# Substitutions in a minibinder against a YbjN domain-containing protein

The surface that the binder covers on this Xanthomonadaceae YbjN domain-containing protein consists mainly of β-strands, which mix nonpolar and charged side chains, and of neighbouring loops rich in acidic residues. The binder is a 65-residue miniprotein with three helices.

Target sequence: MKKYVTGMMAACLLGCMAGTTFAGEPDAAVGRLLDSLEYKYEVDDDGDYRMVFDMEDARTQLVFVRSSVETYGSHRIREIWSPGYKSSGPQLPALVANRLLEDSNDSKLGSWVKQGDMAMFVVKIDADAKAEVLSDAIDAAIKSADAIELELTAKDEY

Starting binder sequence: QSSSELAAELLAELRKGLKKAKMLTPEKVKELAKSEEGRKVLEKYAKMQEKMEKGGEMFKRLKRR

Modelled complex:
């Protein structure tokens, strides 16, 4: 353990102070934004933020804010995920997949993504977005995913 | 504090999300159980706690692919 201090003179110069996030480490900026919103969350082993919110009509909804940042050219992207449907096999039924595409077309923020046997509503925002933008993304995700789960299954699993 | 007042207070907190380890003590559970309103909020809390736990397991599975 003390070897890192001796060999780390260059590490102090390499910008480990530049806010580098390692795999599995939570992005502290996300935590500060959620704290400022007074949102309650748990942090996963992979550093992602997991929340369950009370919705209207005795329903609840699960949502994740990813700590990892996706990049495409000049864009640095924060992803917000909320699950809405799980298929019994590896494929979504055709009727479900078409409904999710239509719902995505009707959505102002975010869209449905197939992730294995899950349909996940995904909202993408600027990775450096402030609390209001993040809270709107979370709101869009939980409302869209909860509404689809209710419509397709009448259950409250997610 | 009455059972109904505690129930309303907990419900307000749940609208900001669930942190499973910190929201209820055994004393609060005992007090909530004295009213219908409190028992309904306890049931909601338990459902949210289960969803938080299962969600963690589900998400871990998806990320392994």
């Amino acid at each position: 353990m003390k070897k890192y201090v001796t060999g780390m003179m260059a590490a102090c110069l390499l910008g480990c102070m530049a806010g580098t996030t390692f795999a599995g480490e939570p992005d502290a900026a996300v935590g500060r934004l959620l704290d400022s919103l007074e949102y309650k969350y748990e942090v996963d082993d992979d550093g992602d933020y997991r929340m369950v919110f009370d919705m209207e009509d005795a329903r609840t909804q699960l949502v994740f804010v990813r700590s990892s940042v996706e990049t495409y050219g000049s864009h640095r992207i924060r992803e917000i995920w909320s699950p809405g449907y799980k298929s019994s096999g590896p494929q979504l039924p055709a009727l479900v997949a078409n409904r999710l595409l239509e719902d995505s077309n009707d959505s102002k923020l975010g869209s449905w993504v197939k992730q294995g046997d899950m349909a996940m509503f995904v909202v993408k925002i600027d990775a450096d977005a402030k609390a209001e933008v993040l809270s709107d993304a979370i709101d869009a995700a939980i409302k869209s995913a909860d509404a689809i789960e209710l419509e397709l299954t009448a259950k409250d699993e997610y | 504090q009455s059972s109904s007042e505690l129930a309303a207070e907990l419900l307000a907190e749940l609208r900001k999300g669930l942190k499973k380890a910190k929201m209820l003590t055994p004393e609060k559970v005992k007090e909530l159980a004295k009213s219908e309103e409190g028992r309904k909020v306890l049931e909601k809390y338990a459902k949210m706690q289960e969803k938080m736990e299962k969600g963690g397991e589900m998400f871990k599975r998806l990320k392994r692919r």

All structures and binding outcomes described here come from computation, and none has been measured. Each mutant is made from the best design so far and compared with it.

## R15M and M23E

Binder R15, in helix 1, lies against target D54, and the loop residue M23 touches target K40. With both replaced, predicted binding is greatly reduced, and the starting design stays.

M15 still meets D54, but E23 has no stable partner, and backbone hydrogen bonds to target K40 and V52 disappear. Making the binder more negative may disfavour its approach to this acidic surface.

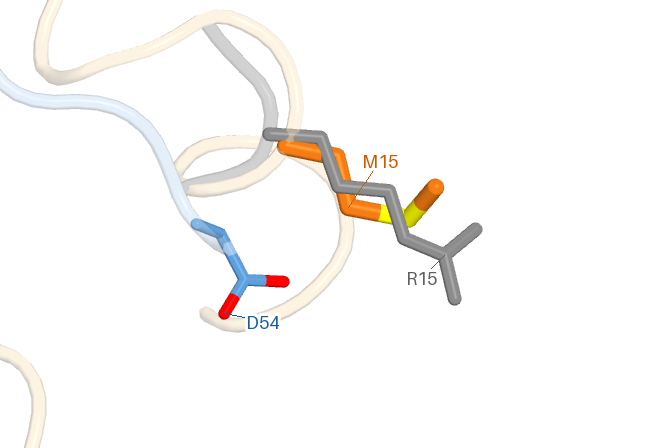
R15M beside target D54, with the old side chain in gray, the new one in orange and the target in blue. These views use one predicted model apiece and draw its polar contacts as dashes; only those that persist from model to model count as bonds in the text.

## G56Q and M58F

In binder helix 3, G56 grazes target R50, while M58 nestles among target F64, P83, M118 and Y158. The mutant is predicted to bind worse and is set aside.

Q56 now rests on R50, but F58 retains only M118 and Y158. A rigid ring may follow this nonpolar patch less well than flexible methionine, although the glutamine could also contribute.

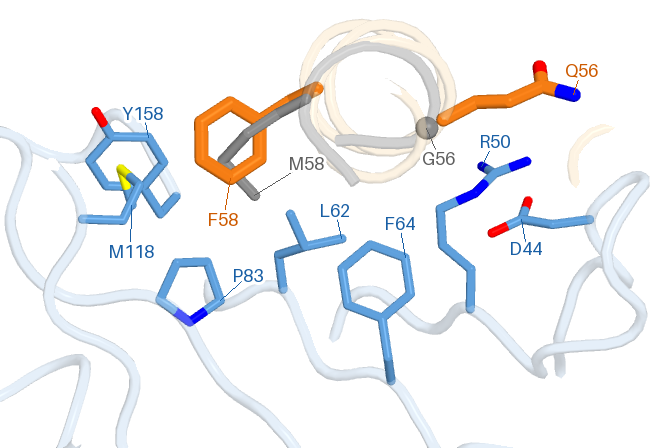
M58F and G56Q with target residues including R50, F64, P83, M118 and Y158.

## R15K and F59W

Binder R15 contacts target D54, and F59, in helix 3, sits against target D48, F64, R66 and W81. Predicted binding is improved, and both substitutions are carried forward.

K15 adds a salt bridge to D54. W59 keeps F64, R66 and W81, reaches target M120 and hydrogen-bonds to D48, while the backbone of binder L62 gains a hydrogen bond to target Q115. Tryptophan plausibly suits the site because it offers both a broad ring and an NH donor, but its share of the gain cannot be separated from that of lysine.

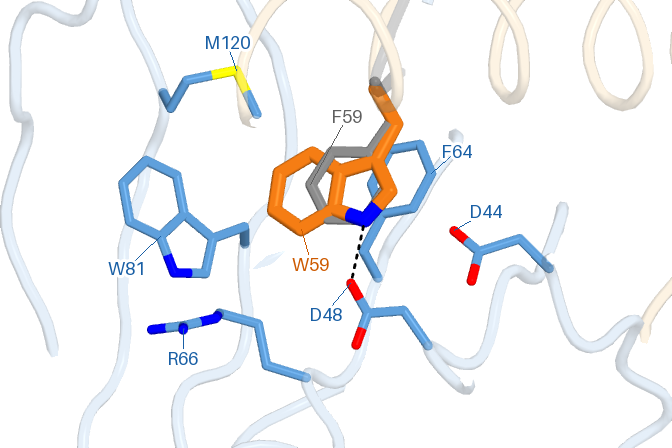
F59W among target D44, D48, F64, R66, W81 and M120.

## A8S and K19P

Binder A8, in helix 1, has no lasting contact with the target, and the loop residue K19 lies against target K40. Together the substitutions are predicted to strengthen binding, so this mutant becomes the best design so far.

S8 also lacks a partner, and P19 only brushes K40. Several contacts lapse, including the salt bridge from binder E13 to K40, so the contacts do not readily explain the gain. Proline may stiffen the loop or relieve repulsion between the two lysines.

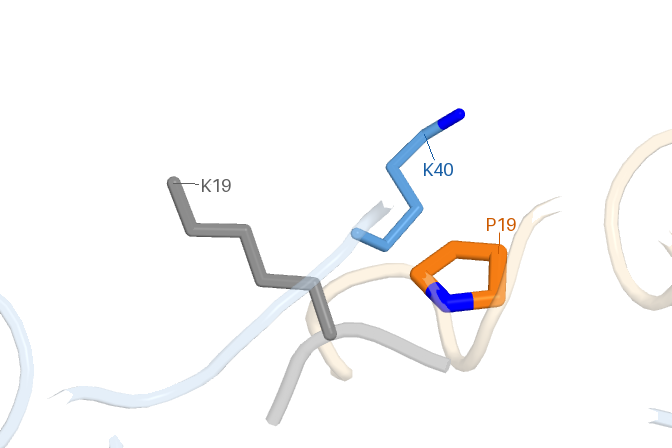
K19P near target K40, with the old binder superimposed on the new pose.

## K15H and L24W

Binder K15 forms a salt bridge with target D54 and a hydrogen bond to the backbone of target M55; L24, in a loop, has no regular partner. Predicted binding is reduced, and neither change is kept.

H15 hydrogen-bonds to D54 but loses both the salt bridge and the M55 bond, and W24 stays unengaged. Shorter and mostly neutral, histidine is probably a poorer match for the aspartate.

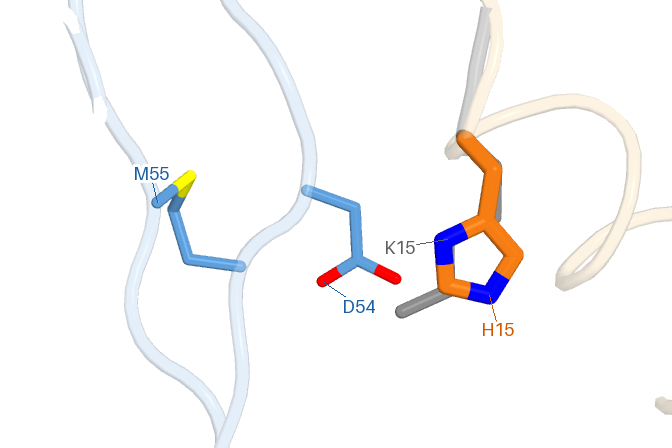
K15H with target D54 and M55.

## E43D and K63Q

Binder E43, in helix 3, makes no persistent contact, whereas K63, in the terminal loop, forms salt bridges with target D44, D46 and D48. This pair is predicted to weaken binding and is dropped.

D43 remains off the interface, and Q63 merely grazes target Q115. The likely cost is the loss of a positive charge at the aspartate cluster, which a new bridge from binder K60 to target D45 apparently does not offset.

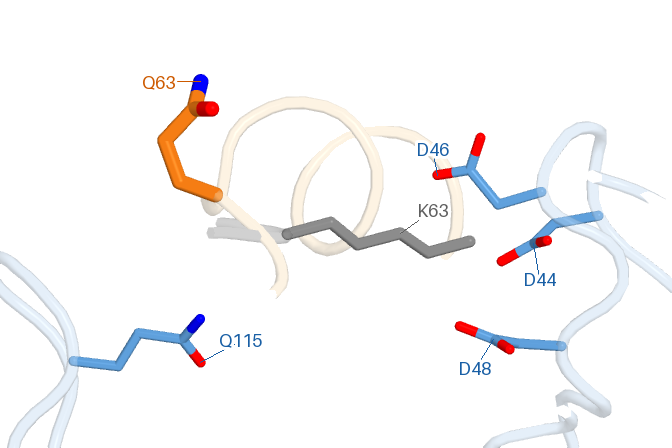
K63Q with target D44, D46, D48 and Q115.

## M52E and G55V

In helix 3, binder M52 spans target E42, R50, M51 and V52, and G55 lightly touches target R50, L62 and F64. The mutant is predicted to bind far worse and is discarded.

E52 forms a salt bridge with R50 but gives up E42 and M51. V55 meets target L62 and Y158, while binder M58 loses target F64. Partial burial of a carboxylate, crowding by valine, or both may unseat the helix.

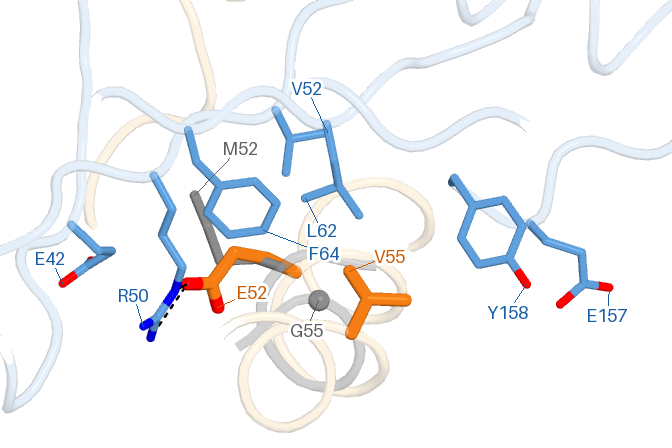
M52E and G55V with target residues including E42, R50, V52, L62, F64 and Y158.

## K16I and M52W

Binder K16, in helix 1, leans on target E38 and pairs its backbone with that of target K40; binder M52 covers target E42 and R50 to V52. Predicted binding is sharply reduced, so the best design so far stands.

I16 touches K40 without the backbone bond. W52 keeps the methionine's partners, adding target Y41 and a hydrogen bond to E42, yet binder L14, K15 and K44 each lose an interaction with target D54. The bulky ring may gain local contact by displacing its neighbours, though I16 could also be responsible.

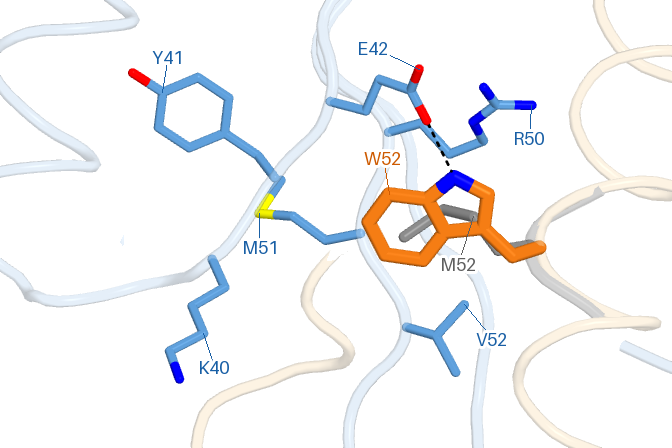
M52W with target K40, Y41, E42, R50, M51 and V52.

## A46L and K51R

Binder A46, in helix 3, has no stable partner. K51, on the same helix, lies along target V52, L62, E157 and Y158, hydrogen-bonds to target T60 and the backbones of T60 and D156, and forms a salt bridge with D156. The mutant is predicted to bind worse and is not retained.

L46 adds no contact. R51 preserves the salt bridge and T60 bonds, but leaves target L62 and moves a backbone bond from D156 to E157. The site may fit a compact ammonium group better than a flat guanidinium.

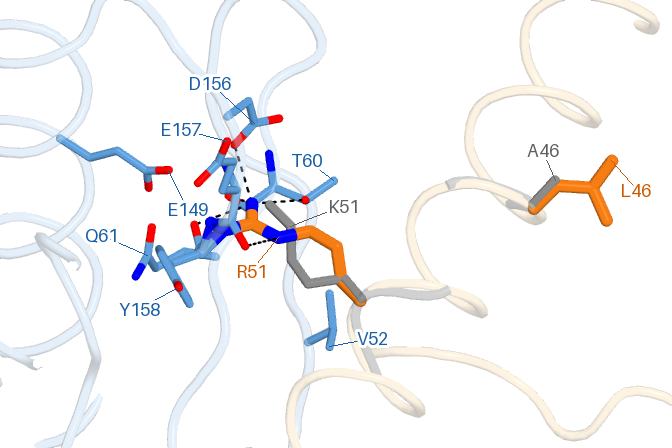
K51R and A46L with target residues including V52, T60, D156, E157 and Y158.

## W59Y and L62T

Binder W59 hydrogen-bonds to target D48 and contacts target F64, R66, W81 and M120; binder L62, at the end of helix 3, rests on target Q115 and M118. These changes are predicted to weaken binding greatly, and both are rejected.

Y59 keeps the D48 bond but loses R66 and M120. T62 loses M118 and its backbone bond to Q115, and binder M58 parts from target F64 and Y158. The smaller, more polar pair probably leaves this hydrophobic patch poorly covered.

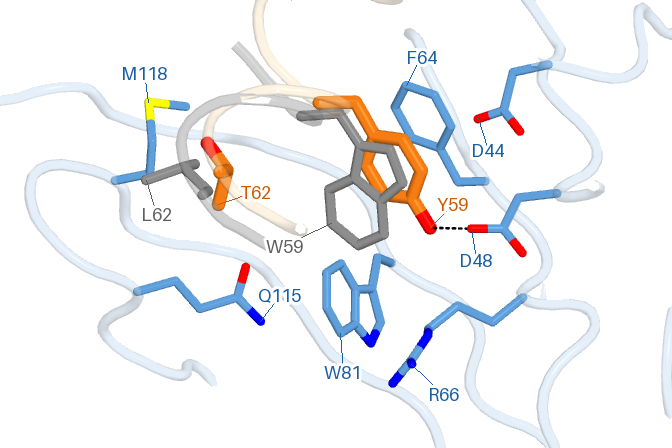
W59Y and L62T with target residues including D48, F64, R66, W81, Q115 and M118.

## A33M and R65F

Binder A33, in helix 2, lies outside the interface. The terminal R65 forms a salt bridge with target E79 but also abuts the like-charged target R66. Predicted binding is essentially unchanged, and the pair is not adopted.

Neither M33 nor F65 makes a lasting contact. Losing an attraction and a repulsion together may roughly cancel out.

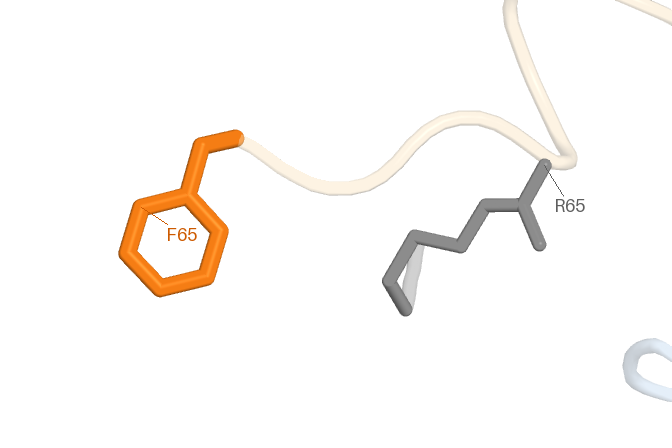
R65F, with the old binder superimposed on the new pose and no target residue near enough to draw.

## K63A and R64H

In the binder's terminal loop, K63 pairs with target D44, D46 and D48, and R64 skims target Q115. Predicted binding is much reduced, and the best design so far remains.

Neither new residue engages the target, and binder L62 loses its backbone bond to Q115. As with K63Q, the result suggests that the aspartates need a cationic partner, although R64H may add to the loss.

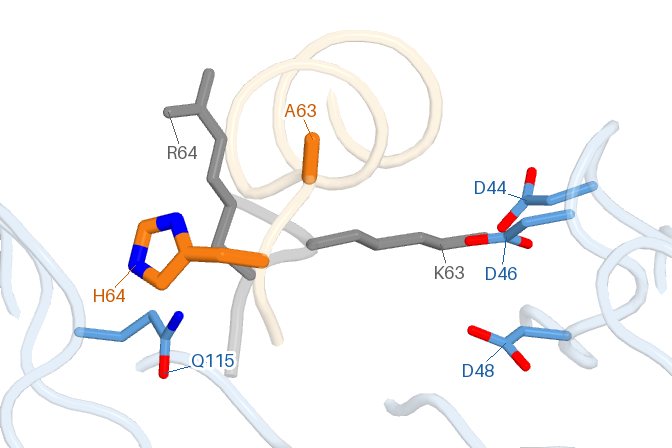
K63A and R64H with target D44, D46, D48 and Q115.

## A21Y and M23I

Binder A21 and M23 share a loop, and neither has a consistent target contact in the best design so far. The mutant is predicted to bind worse and is set aside.

Y21 and I23 are equally unengaged, so the contacts do not explain the result. An altered loop conformation is one possibility.

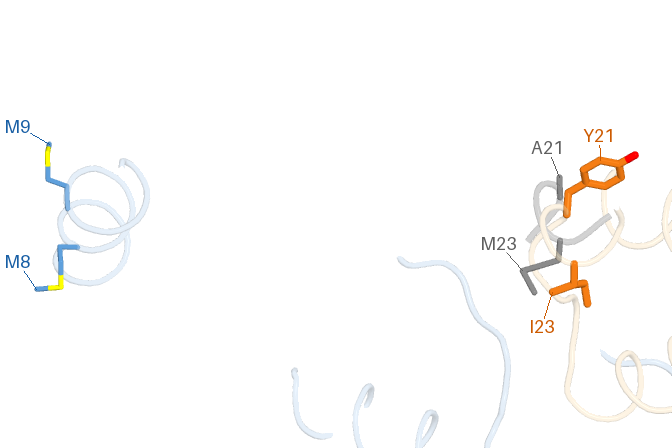
A21Y and M23I with target M8 and M9.

## K15R and L62R

Binder K15 engages target D54 and M55, while binder L62 sits against target Q115 and M118. Predicted binding is greatly reduced, and neither arginine is kept.

The mutant cannot be placed reliably on the target, so its contacts are unknown. Because the starting design accommodates R15, suspicion falls mainly on R62, which puts a charge where leucine meets a methionine.

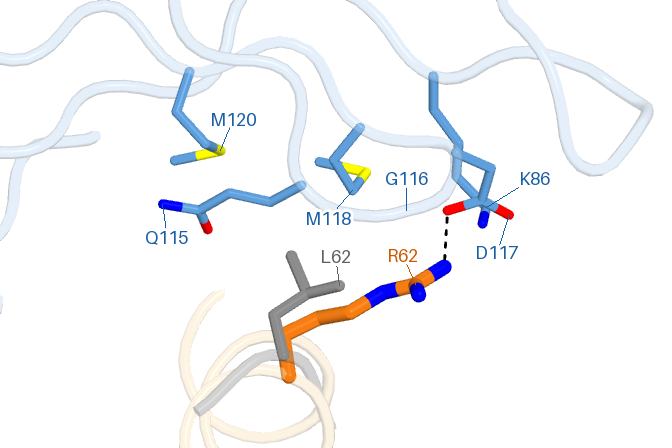
L62R with target K86, Q115, G116, D117, M118 and M120.

## K51R and K63R

Binder K51 bonds to target T60 and D156, and K63 bridges target D44, D46 and D48. The substitutions are predicted to weaken binding, so both lysines stay.

R51 holds T60 but trades D156 for target E149 and loses target L62, E157 and Y158. Of its three aspartates, position 63 keeps only D46, and it now approaches the positive target R66. Charge alone seems insufficient; the shape of the charged group probably matters at one or both sites.

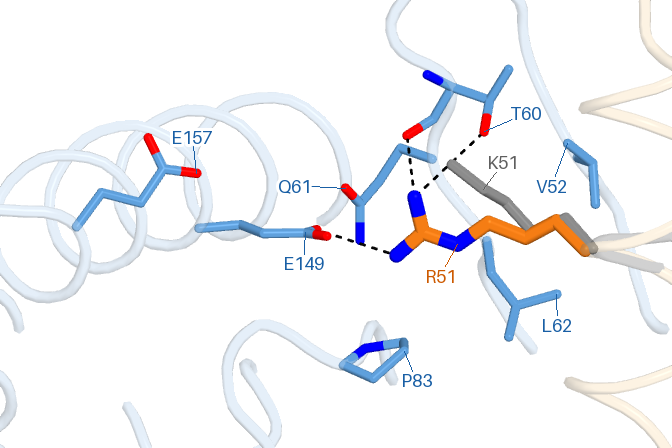
K51R with target residues including V52, T60, L62, E149 and E157.

## G17S and L24M

Binder G17, just after helix 1, makes glancing contact with target K40, V52 and F53, while L24 has no steady partner. This mutant is predicted to bind much worse and is dropped.

S17 hydrogen-bonds to the K40 backbone, and M24 remains free. However, the backbone bonds from binder L14 to target D54 and from binder K16 to K40 vanish. Glycine may permit a close approach or backbone geometry that serine hinders.

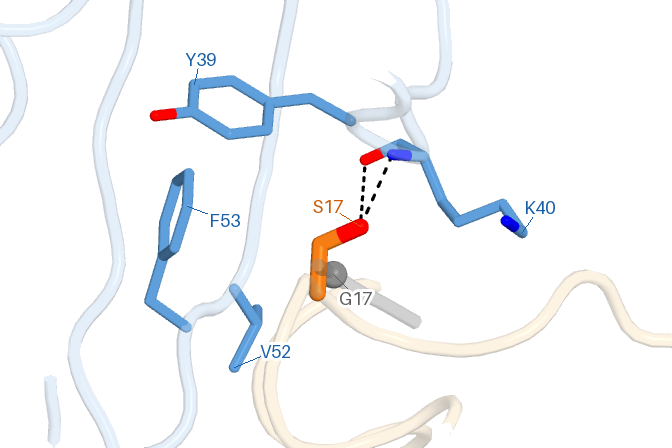
G17S with target Y39, K40, V52 and F53.

## L14V and G56E

Binder L14, in helix 1, shares a backbone hydrogen bond with target D54, and G56 just reaches target R50. Predicted binding is strongly reduced, and the pair is rejected.

V14 touches D54 without that bond, and E56 forms a salt bridge with R50. β-Branched valine may distort the helix end. Since both mutants that enlarge position 56 fare poorly, space there may also be limited, although neither isolates the effect.

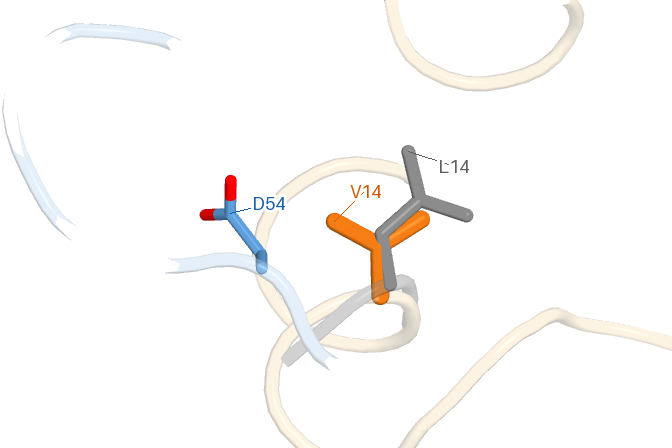
L14V beside target D54.

## The resulting design

The overall best design carries A8S, R15K, K19P and F59W. It is predicted to bind far better than the start, and its interface is modelled with confidence.

Final binder sequence: QSSSELASELLAELKKGLPKAKMLTPEKVKELAKSEEGRKVLEKYAKMQEKMEKGGEMWKRLKRR

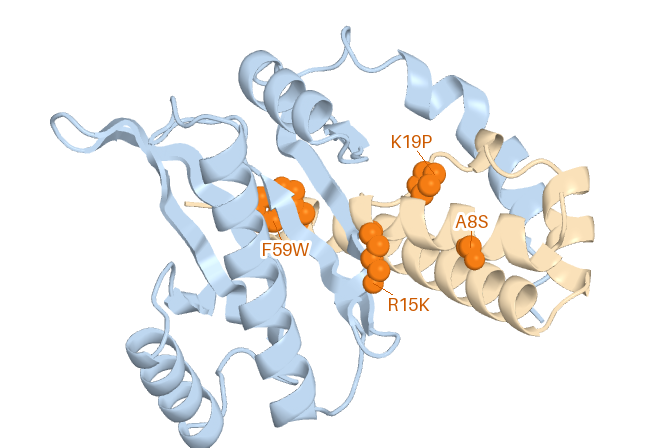
The whole final complex, with the target in pale blue, the binder in pale orange and side chains that differ from the start as orange spheres.

## What the target wants from a binder

The predictions favour an interface carried mainly by binder helix 3. Methionines at 48, 52 and 58 cover the surface around target V52 and F64, tryptophan at 59 combines aromatic contact with a hydrogen bond to target D48, and leucine at 62 covers target M118. Lysines are preferred at the acidic sites: binder position 15 at target D54, 51 at target D156, and 63 at target D44, D46 and D48. Binder L14 and K16 supply backbone hydrogen bonds, followed by a loop that does best with G17 and P19.

Because the substitutions come in pairs, individual preferences remain inferences. With that limit, the predictions disfavour replacing those lysines, even with arginine, enlarging the glycines at 17, 55 and 56, placing rings at 52 or 58, and introducing polar or charged side chains at 52 or 62. In these models, a new salt bridge or hydrogen bond seldom compensates for disturbing the existing backbone pairing and nonpolar fit.